Designing a minibinder for large ribosomal subunit protein mL44 from Termitoidae

Target sequence: MKQKEVGIEDPELSLEDNQELARRGETLMSEYLKYHLRVALPRFPEEGICAVHDYLMSTETLAHVSRHLGTSDIILSSDFPVEEVTLATTLKAVVGALAESSGENRAREFVRDFVLTQLAGRDVNEFWEVEDPMVTLTDILKRDGRGEPEPRLINECGCNTILASYQVAVYSDKQFIGIGYGESVSTAVEMAAHDALKRLFHTTENMKPIPFTLDVGAMSDVEFRQNLSVNEWTSAKVQNVVHC

Starting binder sequence: MDELIERLEALADSDDDDDRAEFRRLLREFLRYYFGDDDDDDDDDVNTRAMRFLLRGMENNPDSFKEQLRLMRRRR

All structures and binding outcomes here are computer predictions, not measurements.

Problem. The starting design is the first reference. Its Arg74, in helix 4, grazes target Ala120 and Gly121. Is the Arg74Lys variant predicted to be a poorer binder?

Solution. No, an equivalent one, and the reference stays. Lysine keeps the positive charge and still brushes target Ala120, so this peripheral position probably notices little change.

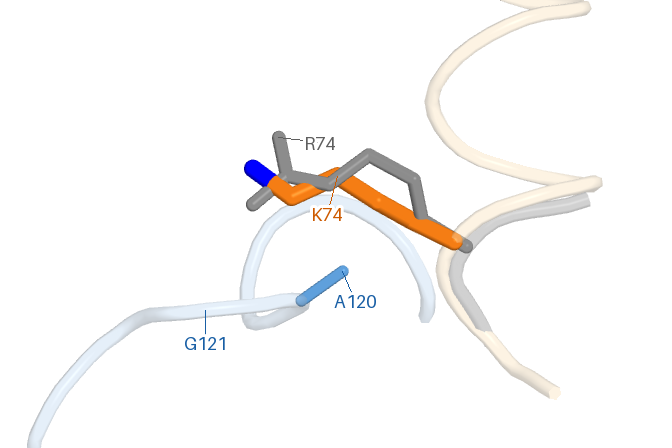
Arg74Lys beside target Ala120 and Gly121, with the old side chain gray, the new one orange and target residues blue. Dashes in these pictures mark polar contacts in a single prediction; only those that persist from model to model count as bonds in the text.

Problem. Binder Gly57, in helix 3, lightly touches target Leu69, Gly70 and Ile74. What is the expected affinity change for Gly57Thr?

Solution. A large decrease. Threonine presses on target Gly70, while binder Phe53 loses target Glu12 and Leu15. The helix probably lies too close to the target here to fit a branched side chain.

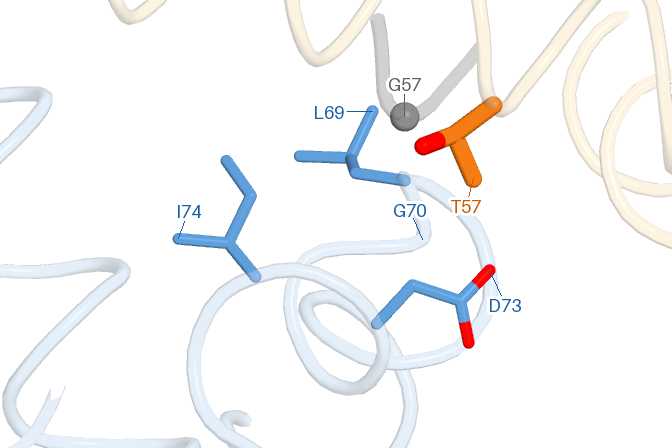
Gly57Thr with target Leu69, Gly70, Asp73 and Ile74.

Problem. Binder Arg75, in helix 4, forms a salt bridge with target Asp113, rests on Phe212 and sits near the like charge of Arg112. Is predicted binding stronger or weaker with Arg75Phe?

Solution. Neither; about equal, so the reference stays. The ring lies against target Leu116, Thr117, Ala120, Ile210 and Phe212. This largely nonpolar packing may make up for the lost salt bridge.

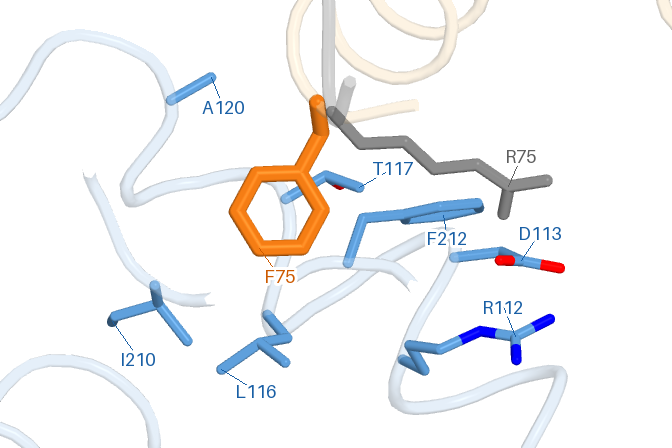
Arg75Phe among target Arg112, Asp113, Leu116, Thr117, Ala120, Ile210 and Phe212.

Problem. Binder Phe35, in helix 2, packs against target Val94 and Leu98, while Gly57 skims the target around Gly70. Are Phe35Val and Gly57Tyr together tolerated without loss of predicted affinity?

Solution. No, much is lost, and the binder cannot be placed reliably. Valine may leave a hydrophobic gap and tyrosine may crowd a tight spot, but their effects cannot be separated.

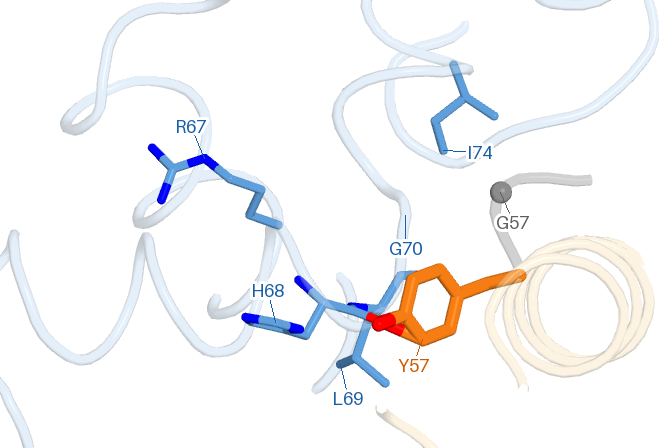
Gly57Tyr with target Arg67, His68, Leu69, Gly70 and Ile74.

Problem. Binder Phe65, in helix 4, makes a backbone-to-backbone hydrogen bond with target His68. Is the Phe65Leu variant modelled as a poorer binder than the reference?

Solution. No, an equivalent one, and it is not kept. Leucine only grazes target His68, and binder Arg56 loses its salt bridge to target Glu12. Neither that bridge nor the aromatic ring appears essential.

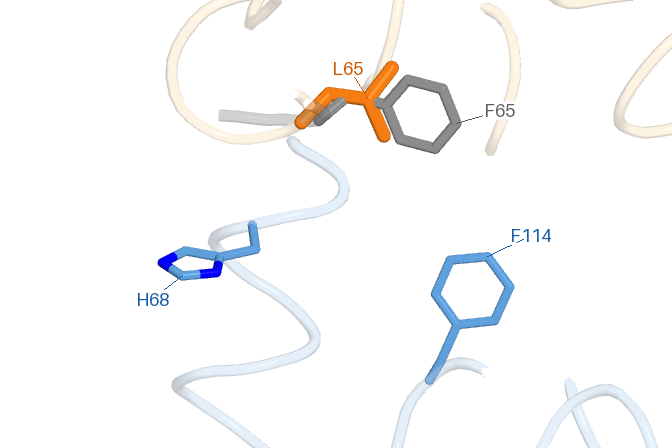
Phe65Leu near target His68 and Phe114.

Problem. Binder Arg56, in helix 3, pairs with target Glu12, and Arg75 pairs with target Asp113. What affinity change is expected from Arg56Ile with Arg75Pro?

Solution. A decrease. Isoleucine meets target Ile8, and proline finds no lasting partner. Losing both salt bridges may matter, or proline may disturb the end of helix 4; neither substitution can be blamed alone.

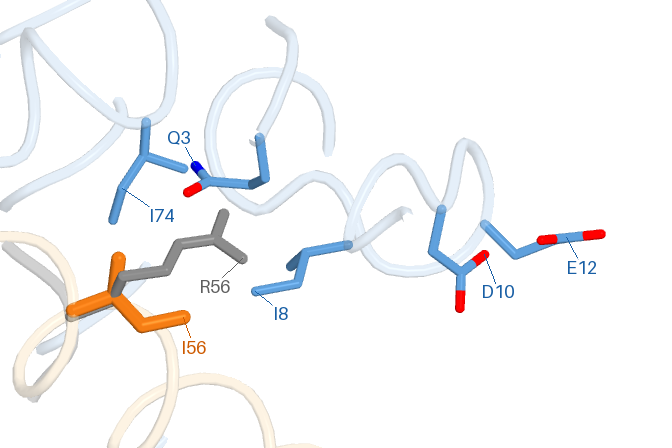
Arg56Ile with target Gln3, Ile8, Asp10, Glu12 and Ile74.

Problem. Binder Arg52, in helix 3, brushes target Glu12. Binder Gln68, in helix 4, packs on target Phe114 and hydrogen-bonds to Thr117, Gln118 and the Asp113 backbone. Do Arg52Gln and Gln68Arg make predicted binding stronger or weaker?

Solution. Much weaker. Gln52 has no steady partner, and Arg68 keeps only target Phe114 and Thr117. Binder Val46, Arg49 and Phe53 also lose contacts. A long, charged side chain may fit poorly beside target Phe114, though either substitution could contribute.

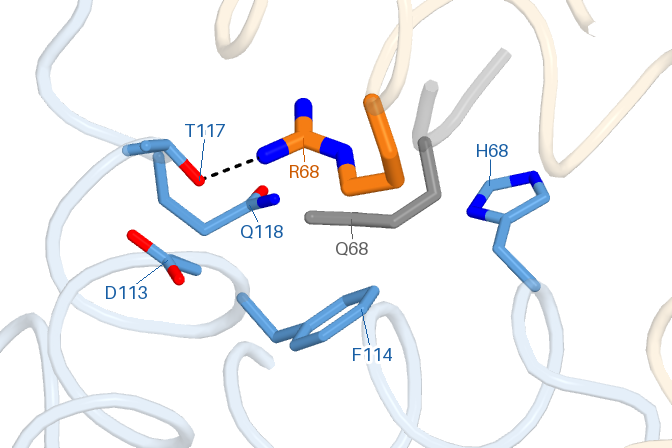
Gln68Arg with target His68, Asp113, Phe114, Thr117 and Gln118.

Problem. Consider again binder Arg75, near target Arg112, Asp113 and Phe212. Is Arg75Ala tolerated without loss of predicted affinity?

Solution. Yes, and predicted affinity even improves, making this variant the reference. Alanine nestles against target Thr117 and Phe212, and its small, helix-favoring side chain may suit the site. Relief of repulsion is an incomplete explanation: phenylalanine also removes the charge without a gain, and binder Arg76 now approaches target Arg112.

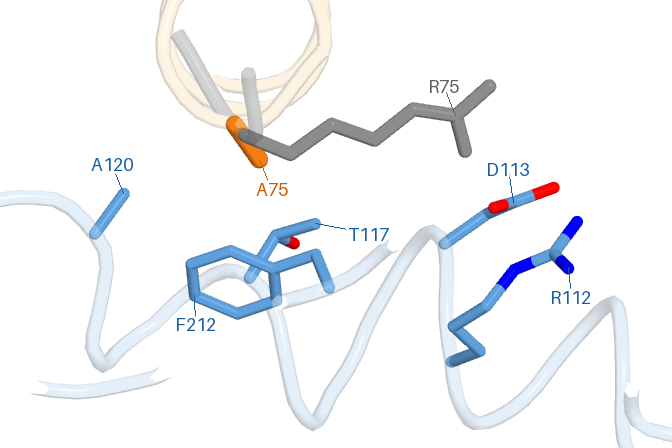
Arg75Ala with target Arg112, Asp113, Thr117, Ala120 and Phe212.

Problem. Binder Tyr34, in helix 2, packs against target Leu98, Glu109, Phe110, Asp113 and Phe114, and hydrogen-bonds to Asp113 and, through its backbone, Ser102. Binder Arg74 now rests on target Ala120. Does combining Tyr34Arg and Arg74Phe give a poorer predicted binder?

Solution. Yes, a far poorer one, with no dependable binding pose. Losing the tyrosine is the likelier cause, since its ring fills a partly hydrophobic site while its hydroxyl can reach an acid. The pairing leaves that unproven.

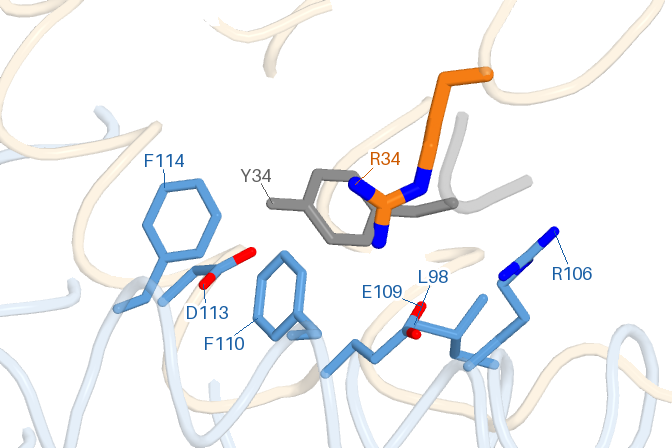
Tyr34Arg laid onto the earlier design's pose, with target Leu98, Arg106, Glu109, Phe110, Asp113 and Phe114.

Problem. Arg74Glu reverses the charge of the binder residue resting on target Ala120. What is the expected affinity change?

Solution. None to speak of, and the reference stays. Glutamate just brushes target Ala120. With lysine also tolerated, charge seems unimportant at this edge.

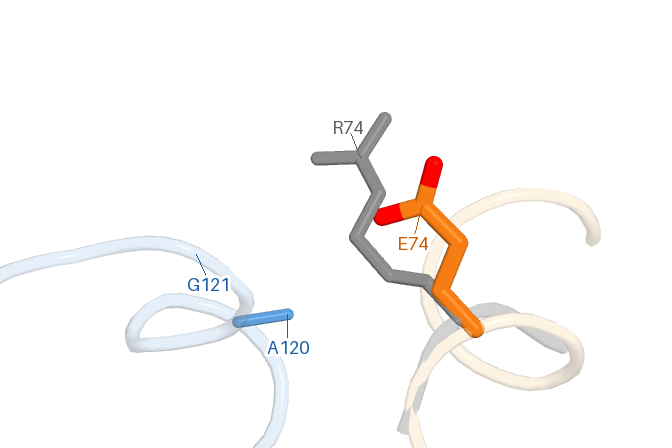
Arg74Glu beside target Ala120 and Gly121.

Problem. Binder Gly57 lies near target Gly70, and Gln68 hydrogen-bonds to target Asp113, Thr117 and Gln118. Is predicted binding stronger or weaker with Gly57Ala and Gln68Phe?

Solution. Much weaker. Alanine contacts target Gly70, Thr71 and Ile74, while phenylalanine lies against target His68 and Phe114 without the hydrogen bonds. Even a methyl group may crowd position 57, consistent with threonine and tyrosine, but the bulky ring could also be responsible.

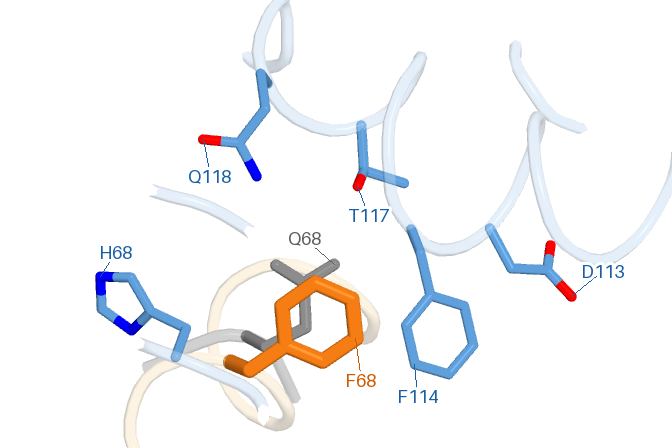
Gln68Phe with target His68, Asp113, Phe114, Thr117 and Gln118.

Problem. In helix 4, binder Met72 packs on target Asp113 and Phe114, and Ala75 on target Thr117 and Phe212. Are Met72Ile and Ala75Arg tolerated without loss of predicted affinity?

Solution. No, predicted affinity falls. Isoleucine keeps methionine's partners, while arginine regains both the salt bridge to target Asp113 and the repulsion from Arg112. Undoing the earlier gain could explain the drop, leaving isoleucine's effect unknown.

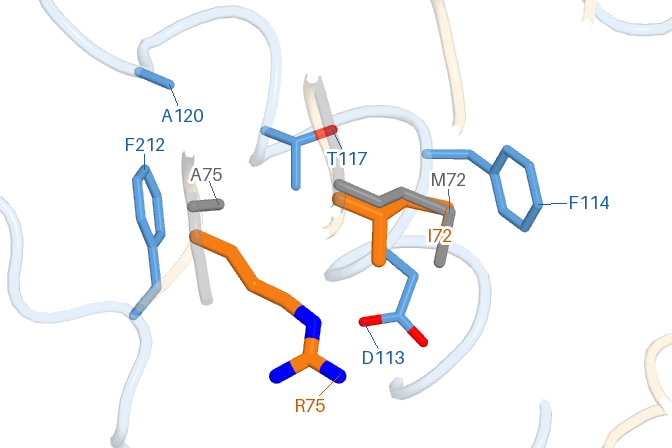
Ala75Arg and Met72Ile with target Asp113, Phe114, Thr117, Ala120 and Phe212.

Problem. Binder Ser64, early in helix 4, rests against target His68. Is the Ser64Pro variant expected to bind more poorly than the reference?

Solution. Yes, more poorly. Proline still touches target His68, but binder Met58 loses its backbone hydrogen bond to target Leu69, Asn61 loses its packing on Gly70, and Leu54 leaves Phe110. The rigid ring probably shifts the turn between helices 3 and 4.

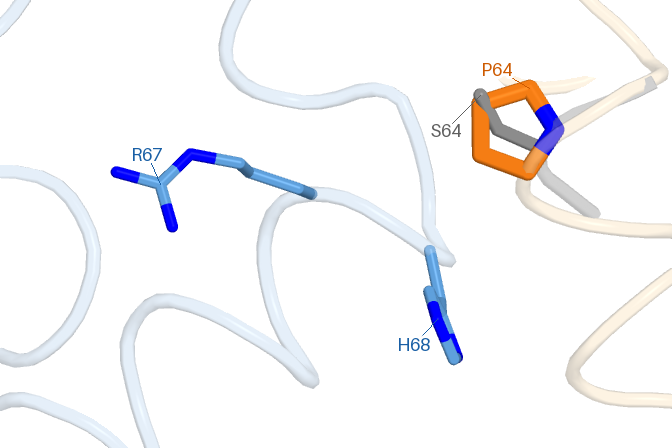
Ser64Pro beside target Arg67 and His68.

Problem. Binder Ser64 touches target His68, while Phe65 bonds to that residue's backbone and now packs on target Leu69. What is the expected affinity change for Ser64Gly with Phe65Val?

Solution. An increase, and this variant becomes the reference. Glycine only grazes target His68, and valine keeps the backbone bond. Binder Asn61 trades its hydrogen bond to target Asp73 for bonds to the backbone of Arg67 and His68. Smaller residues may let the turn settle closer, though neither substitution earns the credit alone.

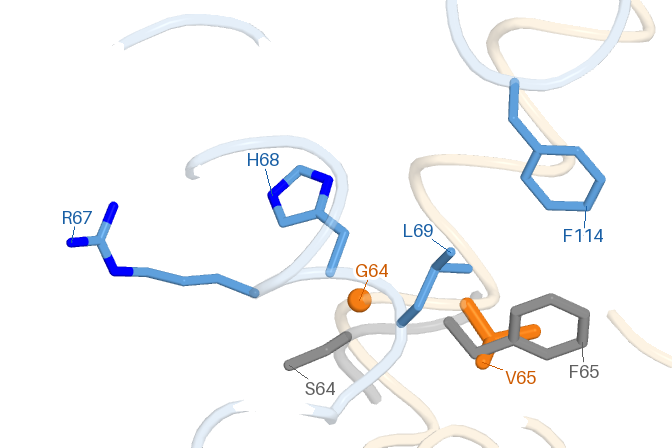
Phe65Val and Ser64Gly with target Arg67, His68, Leu69 and Phe114.

Problem. Binder Asn60, ending helix 3, brushes target Asp73. Binder Gln68 packs on target Phe114 and hydrogen-bonds to Thr117 and Gln118. Do Asn60Arg and Gln68Leu make predicted binding stronger or weaker?

Solution. Neither; about equal, so neither is kept. Arginine rests on target Ile74, and leucine on target His68, Leu69 and Phe114. Packing may replace glutamine's hydrogen bonds, suggesting that size matters more than polarity at position 68.

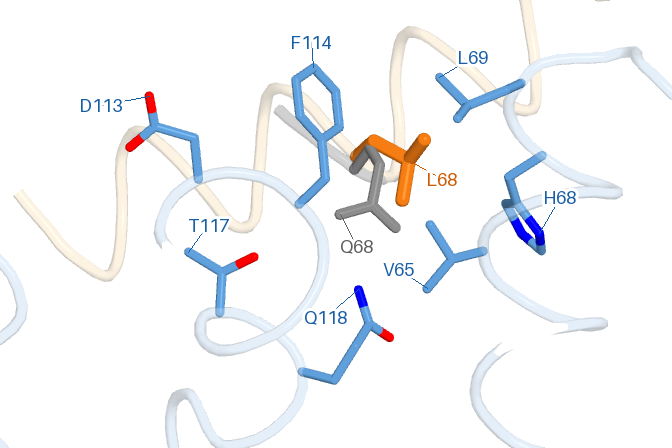
Gln68Leu with target Val65, His68, Leu69, Asp113, Phe114, Thr117 and Gln118.

Problem. Binder Tyr33, in helix 2, packs against and hydrogen-bonds to target Arg106 and Glu109. Binder Leu71, in helix 4, skims target Thr117, Gln118 and Ala120. Are Tyr33Gln and Leu71Tyr tolerated without loss of predicted affinity?

Solution. Yes, with predicted affinity unchanged, and the reference stays. Gln33 only grazes target Arg106, Glu109 and Asp113, while Tyr71 packs on target Thr117 and Gln118. A gain may offset a loss, or both may matter little.

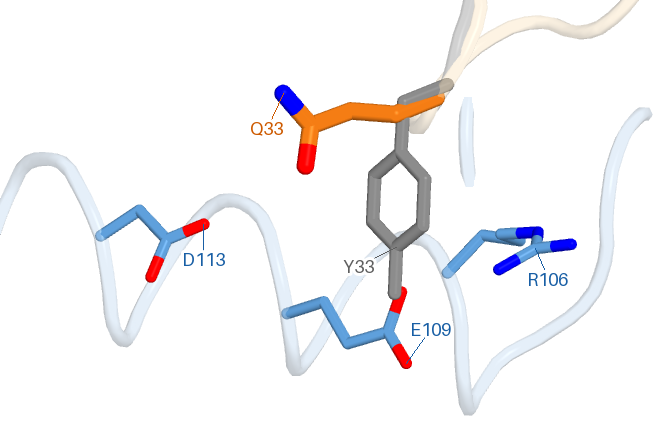
Tyr33Gln with target Arg106, Glu109 and Asp113.

The best design overall carries Ser64Gly, Phe65Val and Arg75Ala. It is predicted to bind better than the start, with a confidently modelled interface.

Final binder sequence: MDELIERLEALADSDDDDDRAEFRRLLREFLRYYFGDDDDDDDDDVNTRAMRFLLRGMENNPDGVKEQLRLMRRAR

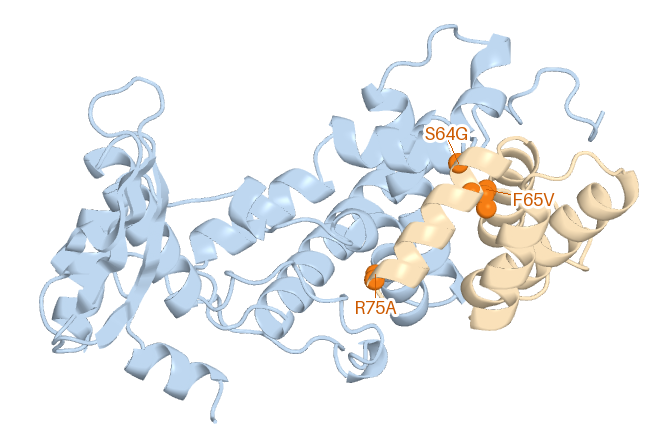
The whole final complex, with the target pale blue, the binder pale orange and side chains that differ from the start as orange spheres.

What does this target want from a binder? The predictions favor keeping aromatic Phe30, Tyr34 and Phe35 against target Val94, Leu98, Phe110 and Phe114, and hydrophobic Phe53, Leu54 and Met58 against the surface around target Leu69 and Ile74. That advice rests mainly on contacts, since none of these is changed alone. They also favor glycine at binder position 57, Gly64 with Val65 where Asn61 bonds to the target backbone, a medium-sized uncharged residue at 68, and alanine at 75. Position 74 accepts either charge.

The predictions argue against any side chain at binder position 57, proline at 64 and, less certainly, arginine at 34, proline at 75 and bulky residues at 68. Close fit seems to count for more here than added contacts or salt bridges.